# Editing a minibinder against SoxY

The target is SoxY, a thiosulfate oxidation carrier protein from Rhodospirillales.

Target sequence: MRRRDFLKLVSTGAAITVSMIPLAATATPESALKAIERIIGSKAPKDGKIKINMVDIAENGSTVPLTVMVDSPMTPDDHVKALHLFNDGNPLSDVASYHLGPHNGKAQISLRMRLIKTQNVIAVAEMSDGETYIIRRRIKVTIGGCGG

Starting 93-residue minibinder: GSYTFFDKKTKEGYAFNDDEESIKKQAKYAASESLVDKLIKKVEKEGDVEGELMGLIYEEDLSEEDKKVLKEFKELHKKVAEKHKKELEEEQQ

Predicted complex (target, then binder):
């Protein structure tokens, strides 16, 4: 019953066509670059300080674990203010921003990310002194993560 | 371990670490051991709640009691950020 009804709905198309129109922005290298530029402004970010611990090849992209670490003592005078994460090949166009401060004992976050295809994972750290740092990791994905 | 709370609406997250040094620092800035105790008990009671994309714990997956604890933690971050901003302004004068 549901499978036959589903196929008929797809073939007639009107309501499903609305859901099939790509209304969500697809992340691209260009859209990720614009998001990064919005955060860092005109000043070029530096390399260093940041590490992304993540597999080089994800056999299944649906929930890929990563840890991002920044070399900082996390003191009132020297700490990470924010850590921004991007990917450049998923359908989401937004950046995720993590607030940190000297009350964090270390500049480290752990999370999971959906990667629908081979793409870059980018981390940008804003430091308490106004400097920004950037790192990029290319992650190969064998089976892309779908929503759901 | 390291934990994040993530708000899907604002796309903002907050870091929390449960090692002894981090707990001491968080308590120092909160000026209240009660908040730190609530966060520790939450982690110990429920453990990690795996988030799909942007963190281990998504706010929409939390009970109403847990959302109150997260709100207090967000206020801690705001207080720390405001204190740091004031200290920078005083050093520049």
């Amino acid at each position: 019953m549901r499978r036959r009804d589903f196929l008929k709905l797809v073939s007639t198309g009107a309501a499903i066509t609305v859901s099939m129109i790509p209304l969500a922005a697809t992340a691209t290298p260009e859209s990720a670059l614009k998001a990064i530029e919005r955060i860092i402004g005109s000043k070029a970010p530096k390399d260093g300080k940041i590490k992304i611990n993540m597999v080089d090849i994800a056999e299944n992209g649906s929930t890929v674990p990563l840890t991002v670490m920044v070399d900082s003592p996390m003191t009132p005078d020297d700490h990470v203010k924010a850590l921004h994460l991007f990917n450049d090949g998923n359908p989401l166009s937004d950046v995720a921003s993590y607030h940190l401060g000297p009350h964090n004992g270390k500049a480290q976050i752990s999370l999971r990310m959906r990667l629908i295809k081979t793409q870059n994972v980018i981390a940008v750290a804003e430091m308490s002194d106004g400097e920004t740092y950037i790192i990029r990791r290319r992650i190969k994905v064998t089976i892309g993560g779908c929503g759901g | 371990g390291s934990y994040t709370f993530f708000d899907k609406k604002t796309k903002e997250g907050y870091a929390f670490n449960d090692d002894e040094e981090s707990i001491k620092k968080q308590a120092k800035y909160a000026a209240s051991e009660s908040l730190v105790d609530k966060l520790i008990k939450k982690v110990e009671k429920e453990g990690d709640v795996e988030g799909e994309l942007m963190g281990l714990i998504y706010e929409e997956d939390l009970s109403e009691e847990d959302k109150k604890v997260l709100k207090e933690f967000k206020e801690l971050h705001k207080k720390v950020a405001e204190k740091h901003k004031k200290e920078l302004e005083e050093e520049q004068q």

The site comprises SoxY's strands around Y98 and I109, plus nearby loops, including one carrying P102 and H103. Every structure and binding outcome here is computed, not measured. Edited positions always belong to the binder.

## E to R at position 12, H to F at position 84

E12 hydrogen-bonds to target H99, while H84 contacts target H79 and P76. Is this variant a stronger binder? No, it is predicted to be weaker. No reliable pose emerges, and neither edit can be singled out.

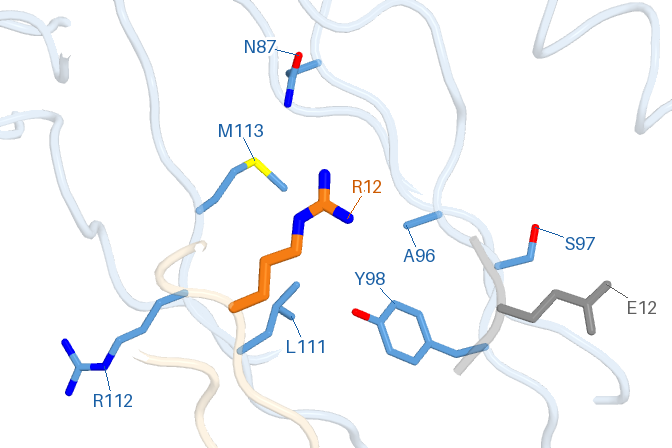
E to R at position 12, overlaid on the earlier pose near target S97 and Y98, with the old side chain gray, the new orange and the target blue. Only one of the repeated predictions is pictured each time, with dashes for its possible hydrogen bonds; the discussion ignores those that don't recur across predictions.

## M to E at position 54

Loop residue M54 grazes target L111 and R112. Does predicted binding rise? Yes, sharply, and the edit is kept. E54 only brushes target S110, so contacts explain little, though a negative charge may suit the neighborhood of target R112.

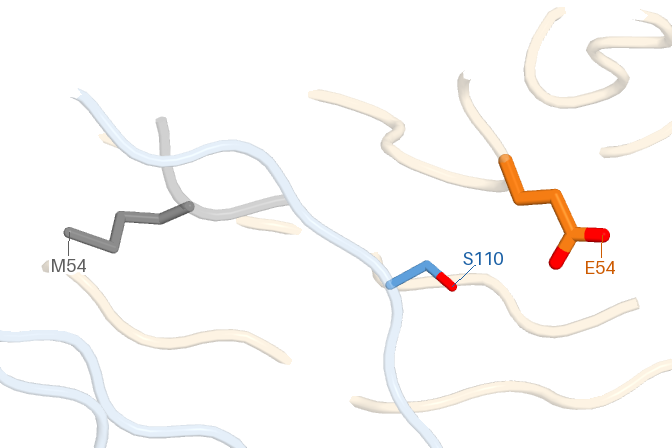
M to E at position 54 near target S110, with the old binder overlaid on the new pose.

## Y to R at position 14, E to L at position 87

Y14 rests against target H99, and E87 skims target P76. How is the favorability of binding affected? It drops steeply in the prediction, leaving no dependable pose. Lost aromatic packing could contribute.

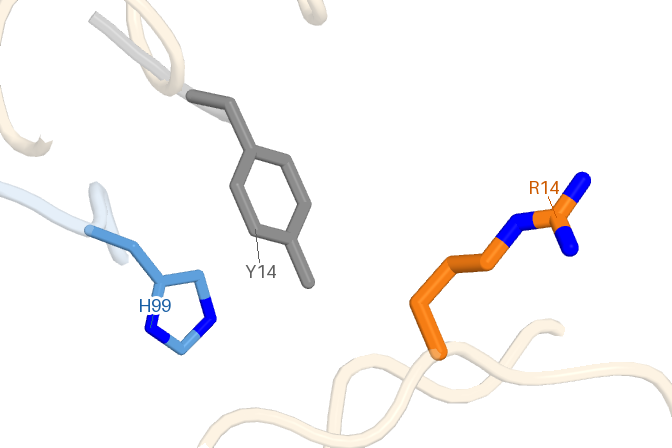
Y to R at position 14, overlaid on the earlier pose beside target H99.

## K to A at position 11, V to L at position 80

K11 pairs backbones with target S97, and V80 sits against target P102 and H103. Does this variant at least match the best design so far? No, it is predicted to fall far short. Its placement is uncertain, but leucine might crowd the target loop, or alanine weaken the binder's strand.

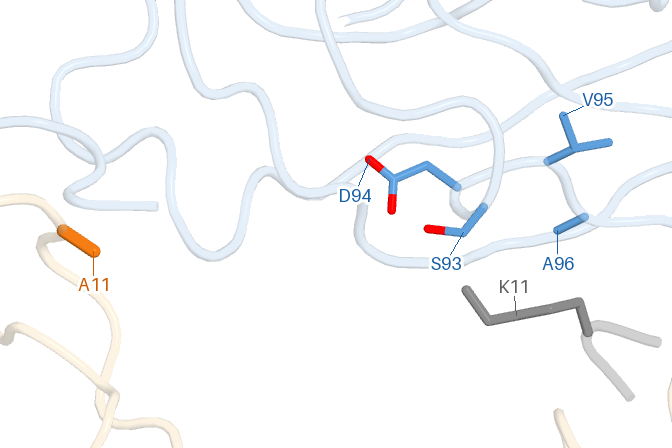
K to A at position 11, overlaid on the earlier pose near target D94 and V95.

## G to I at position 13

G13, in the second strand, shares backbone hydrogen bonds with target S97 and H99. Would isoleucine be a step backward? Yes, modelled binding worsens greatly, with no convincing pose. A branched side chain probably cannot fit where the strands meet.

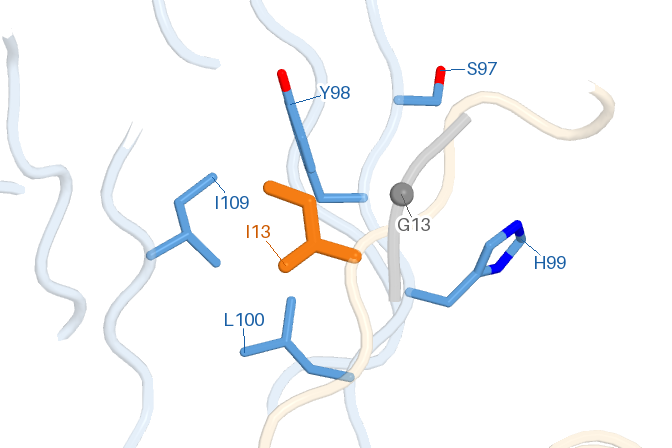
G to I at position 13, overlaid on the earlier pose near target S97, Y98 and H99.

## F to L at position 16, S to G at position 22

F16 grazes target N104, and S22 hydrogen-bonds to target G105's backbone. What are these edits likely to do to binding? Likely diminish it greatly, the prediction says. L16 still grazes, but G22 lacks serine's bond. Despite new contacts elsewhere, binder A15 loses its backbone bond to target H99. Glycine may loosen the first helix, though either edit could be responsible.

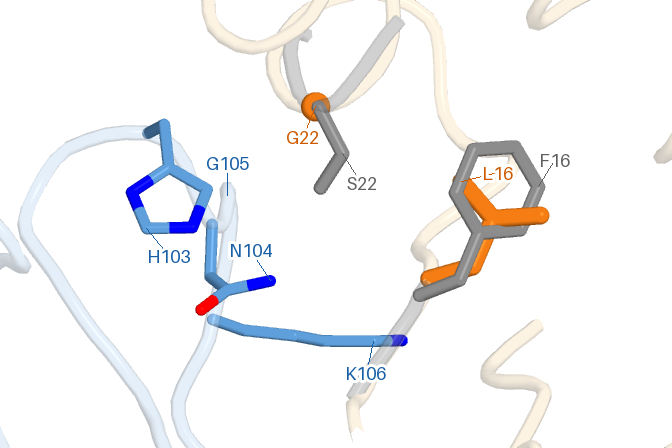
S to G at position 22 and F to L at position 16, near target N104 and G105.

## D to N at position 19, Y to E at position 58

D19 lightly touches target K106, while Y58, in the third strand, has no lasting target contact. Is this design a stronger binder? No, it is predicted to be far weaker, without a trustworthy pose. Losing a charge near the lysine, or a ring supporting the binder's fold, might explain it.

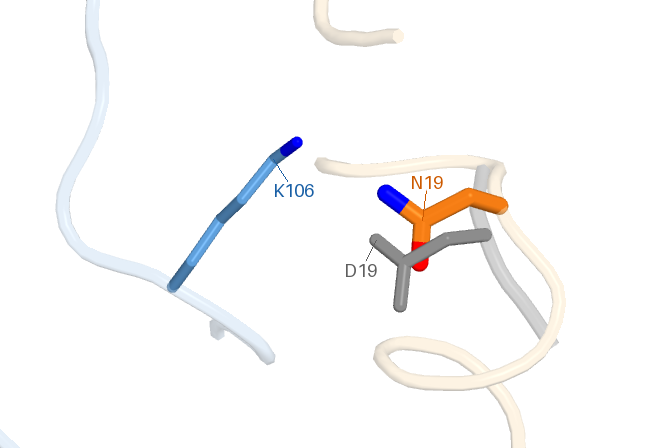
D to N at position 19 beside target K106.

## Y to R at position 14

Here Y14, which lies against target H99, changes alone. Does predicted binding rise? No, it falls steeply, and no clear pose forms. This edit is therefore damaging without the one at position 87, perhaps because flexible, charged arginine cannot replace a flat ring against histidine.

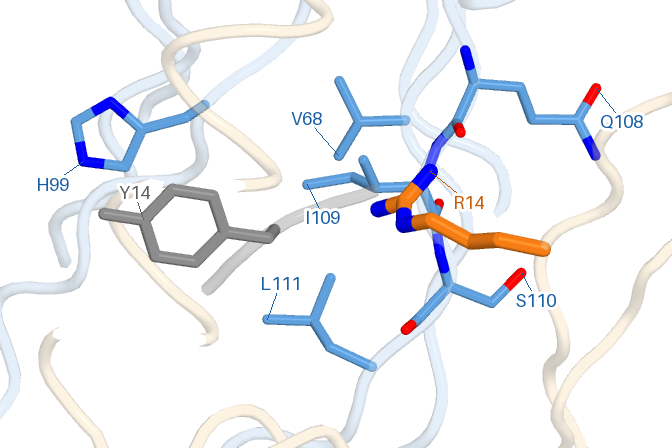
Y to R at position 14, overlaid on the earlier pose near target H99 and I109.

## E to K at position 44, L to E at position 56

Neither E44, in the second helix, nor L56, in the third strand, steadily touches SoxY. What happens to the computed favorability of binding? It goes up, and both edits are kept.

E56 hydrogen-bonds to target Y98 and leans on target L111, while binder E54 gains a hydrogen bond to target S110. The binder's third helix sheds some contacts. Since K44 still has no steady partner, glutamate's polar reach is the likelier cause, though it is not tested alone.

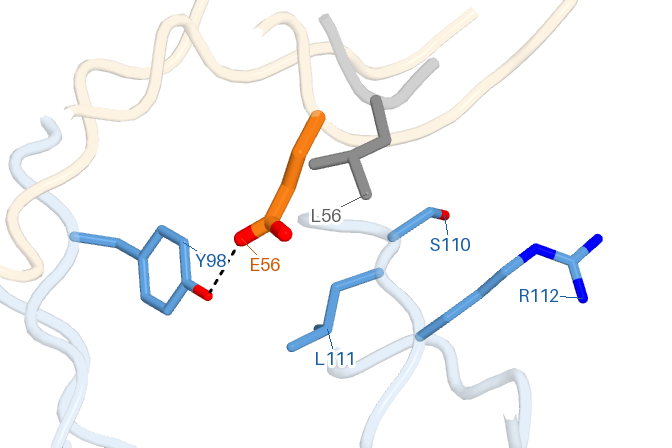
L to E at position 56 among target Y98, S110, L111 and R112.

## G to E at position 51, H to F at position 84

G51 has no regular target contact. H84 nestles against target H79 and S128, hydrogen-bonding to the latter's backbone. Is this variant at least as good as the best design so far? No, its predicted binding falls short. E51 brushes target R112, and F84 meets target P76, H79 and P102 without that bond. The missing bond or lost loop flexibility may be the cost.

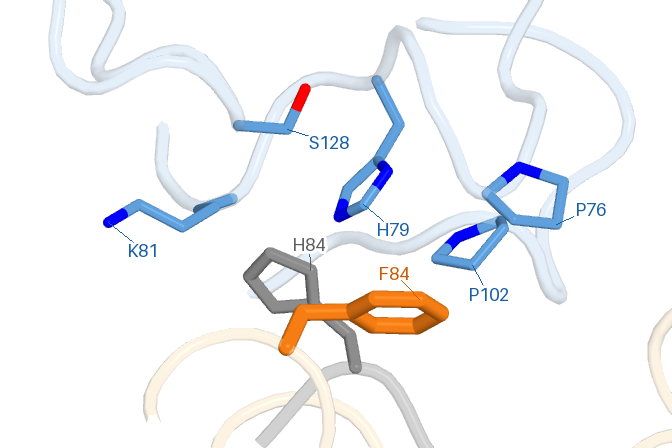
H to F at position 84 near target P76, H79, P102 and S128.

## Q to L at position 26, A to G at position 31

Q26, in the first helix, packs against target H103 and hydrogen-bonds to its backbone and to target N104. A31 has no steady target partner. Would these edits be a step backward? No, they are a predicted step forward, and both carry on.

L26 keeps only the packing. Binder D19 gains a salt bridge to target K106, and binder H77 regains target L100, while some other contacts fade. The interface may settle more comfortably, through either edit.

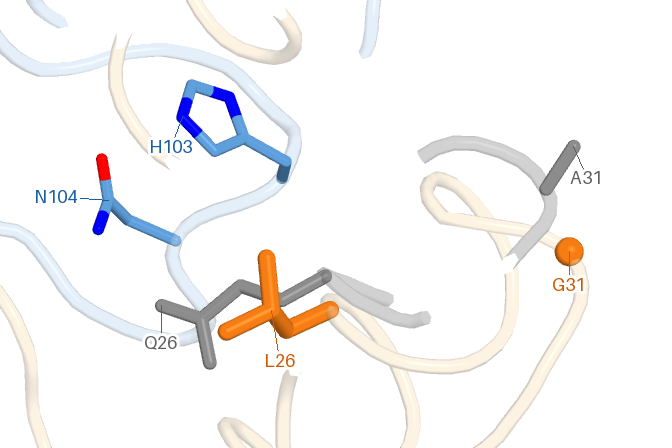
Q to L at position 26 and A to G at position 31, with target H103 and N104.

## F to Y at position 73

F73, in the third helix, just reaches target H103. What is tyrosine likely to do to binding? Likely nothing, by the prediction, so F73 stays. Y73 packs against target H103 and hydrogen-bonds to target N104, but these added contacts bring no evident benefit.

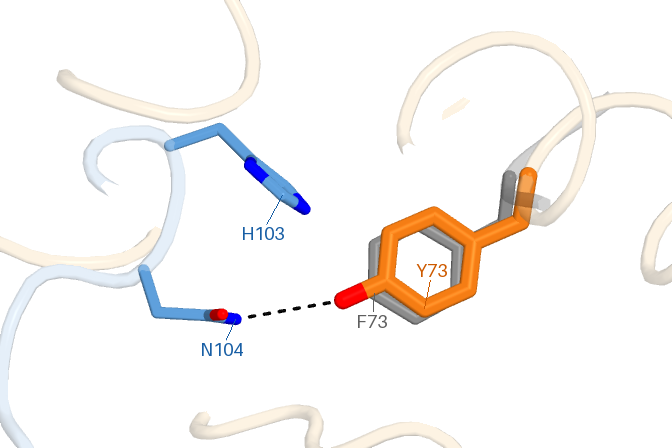
F to Y at position 73 beside target H103 and N104.

## F to K at position 73

This edit replaces the same ring, at the fringe of target H103. Is the lysine variant a stronger binder? No, it is predicted to be much weaker, and cannot be placed reliably. Since tyrosine is tolerated, an aromatic ring may support the binder's own packing.

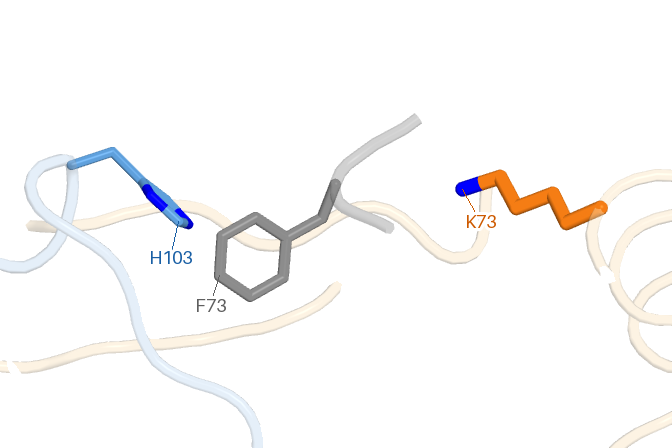
F to K at position 73, overlaid on the earlier pose beside target H103.

## S to A at position 22

S22 now only skims target H103, G105 and K106. Does predicted binding rise with alanine? No, it stays flat, and serine remains. A22 rests on target G105, suggesting that the hydroxyl is dispensable in this design.

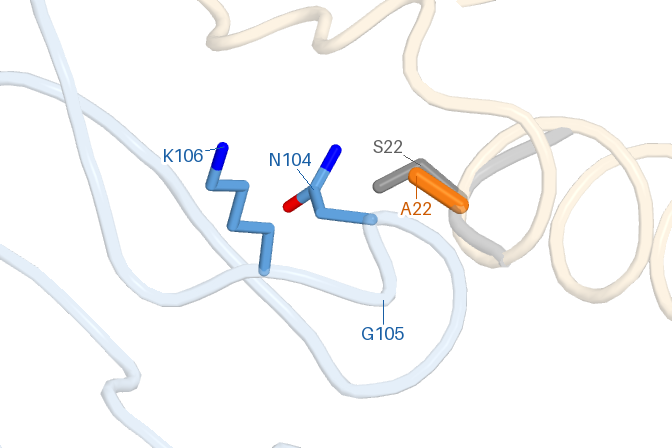
S to A at position 22 near target N104, G105 and K106.

## E to P at position 52

Loop residue E52 makes no persistent target contact. How is the computed favorability of binding affected? It is essentially unchanged, so the edit is not kept. P52 also lacks a target partner, and the loop apparently tolerates its rigidity.

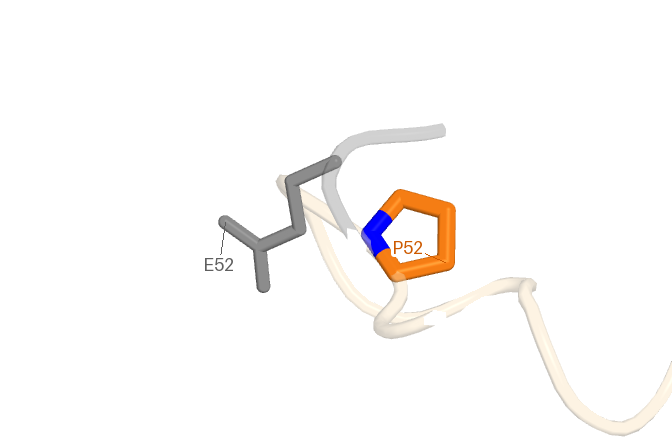
E to P at position 52, with the old binder overlaid on the new pose and no target residue nearby.

## What SoxY wants from a binder

The best design overall combines M to E at position 54, E to K at position 44, L to E at position 56, Q to L at position 26 and A to G at position 31. It is predicted to bind far better than the start, with a confidently modelled interface.

Final sequence: GSYTFFDKKTKEGYAFNDDEESIKKLAKYAGSESLVDKLIKKVKKEGDVEGELEGEIYEEDLSEEDKKVLKEFKELHKKVAEKHKKELEEEQQ

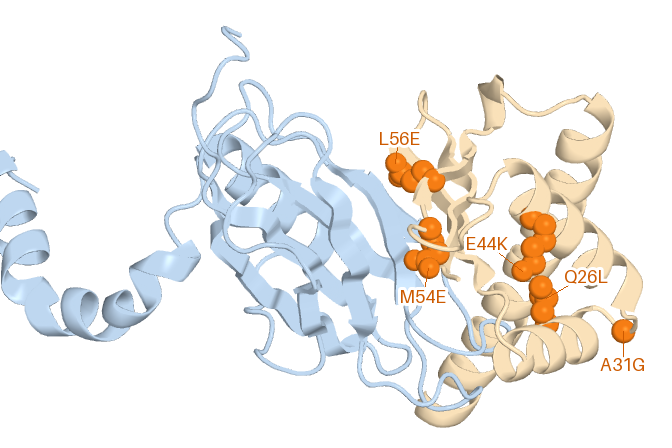
The final complex, with SoxY pale blue, the binder pale orange and changed side chains as orange spheres.

The predictions favor a binder strand at positions 11 to 15 that pairs with target S97 and H99, with tiny glycine at 13 and aromatic tyrosine at 14. Binder T4 and F6 cover target Y98, while binder L26, Y29, H77 and V80 supply rings and nonpolar surface around target P102 and H103.

They also favor acidic side chains: most clearly E54 near target S110, then E56 at target Y98 and D19 at target K106. They support keeping an aromatic ring at 73 and, less certainly, a hydrogen-bonding histidine at 84. The clearest things they advise against are bulk at 13, arginine at 14 and lysine at 73.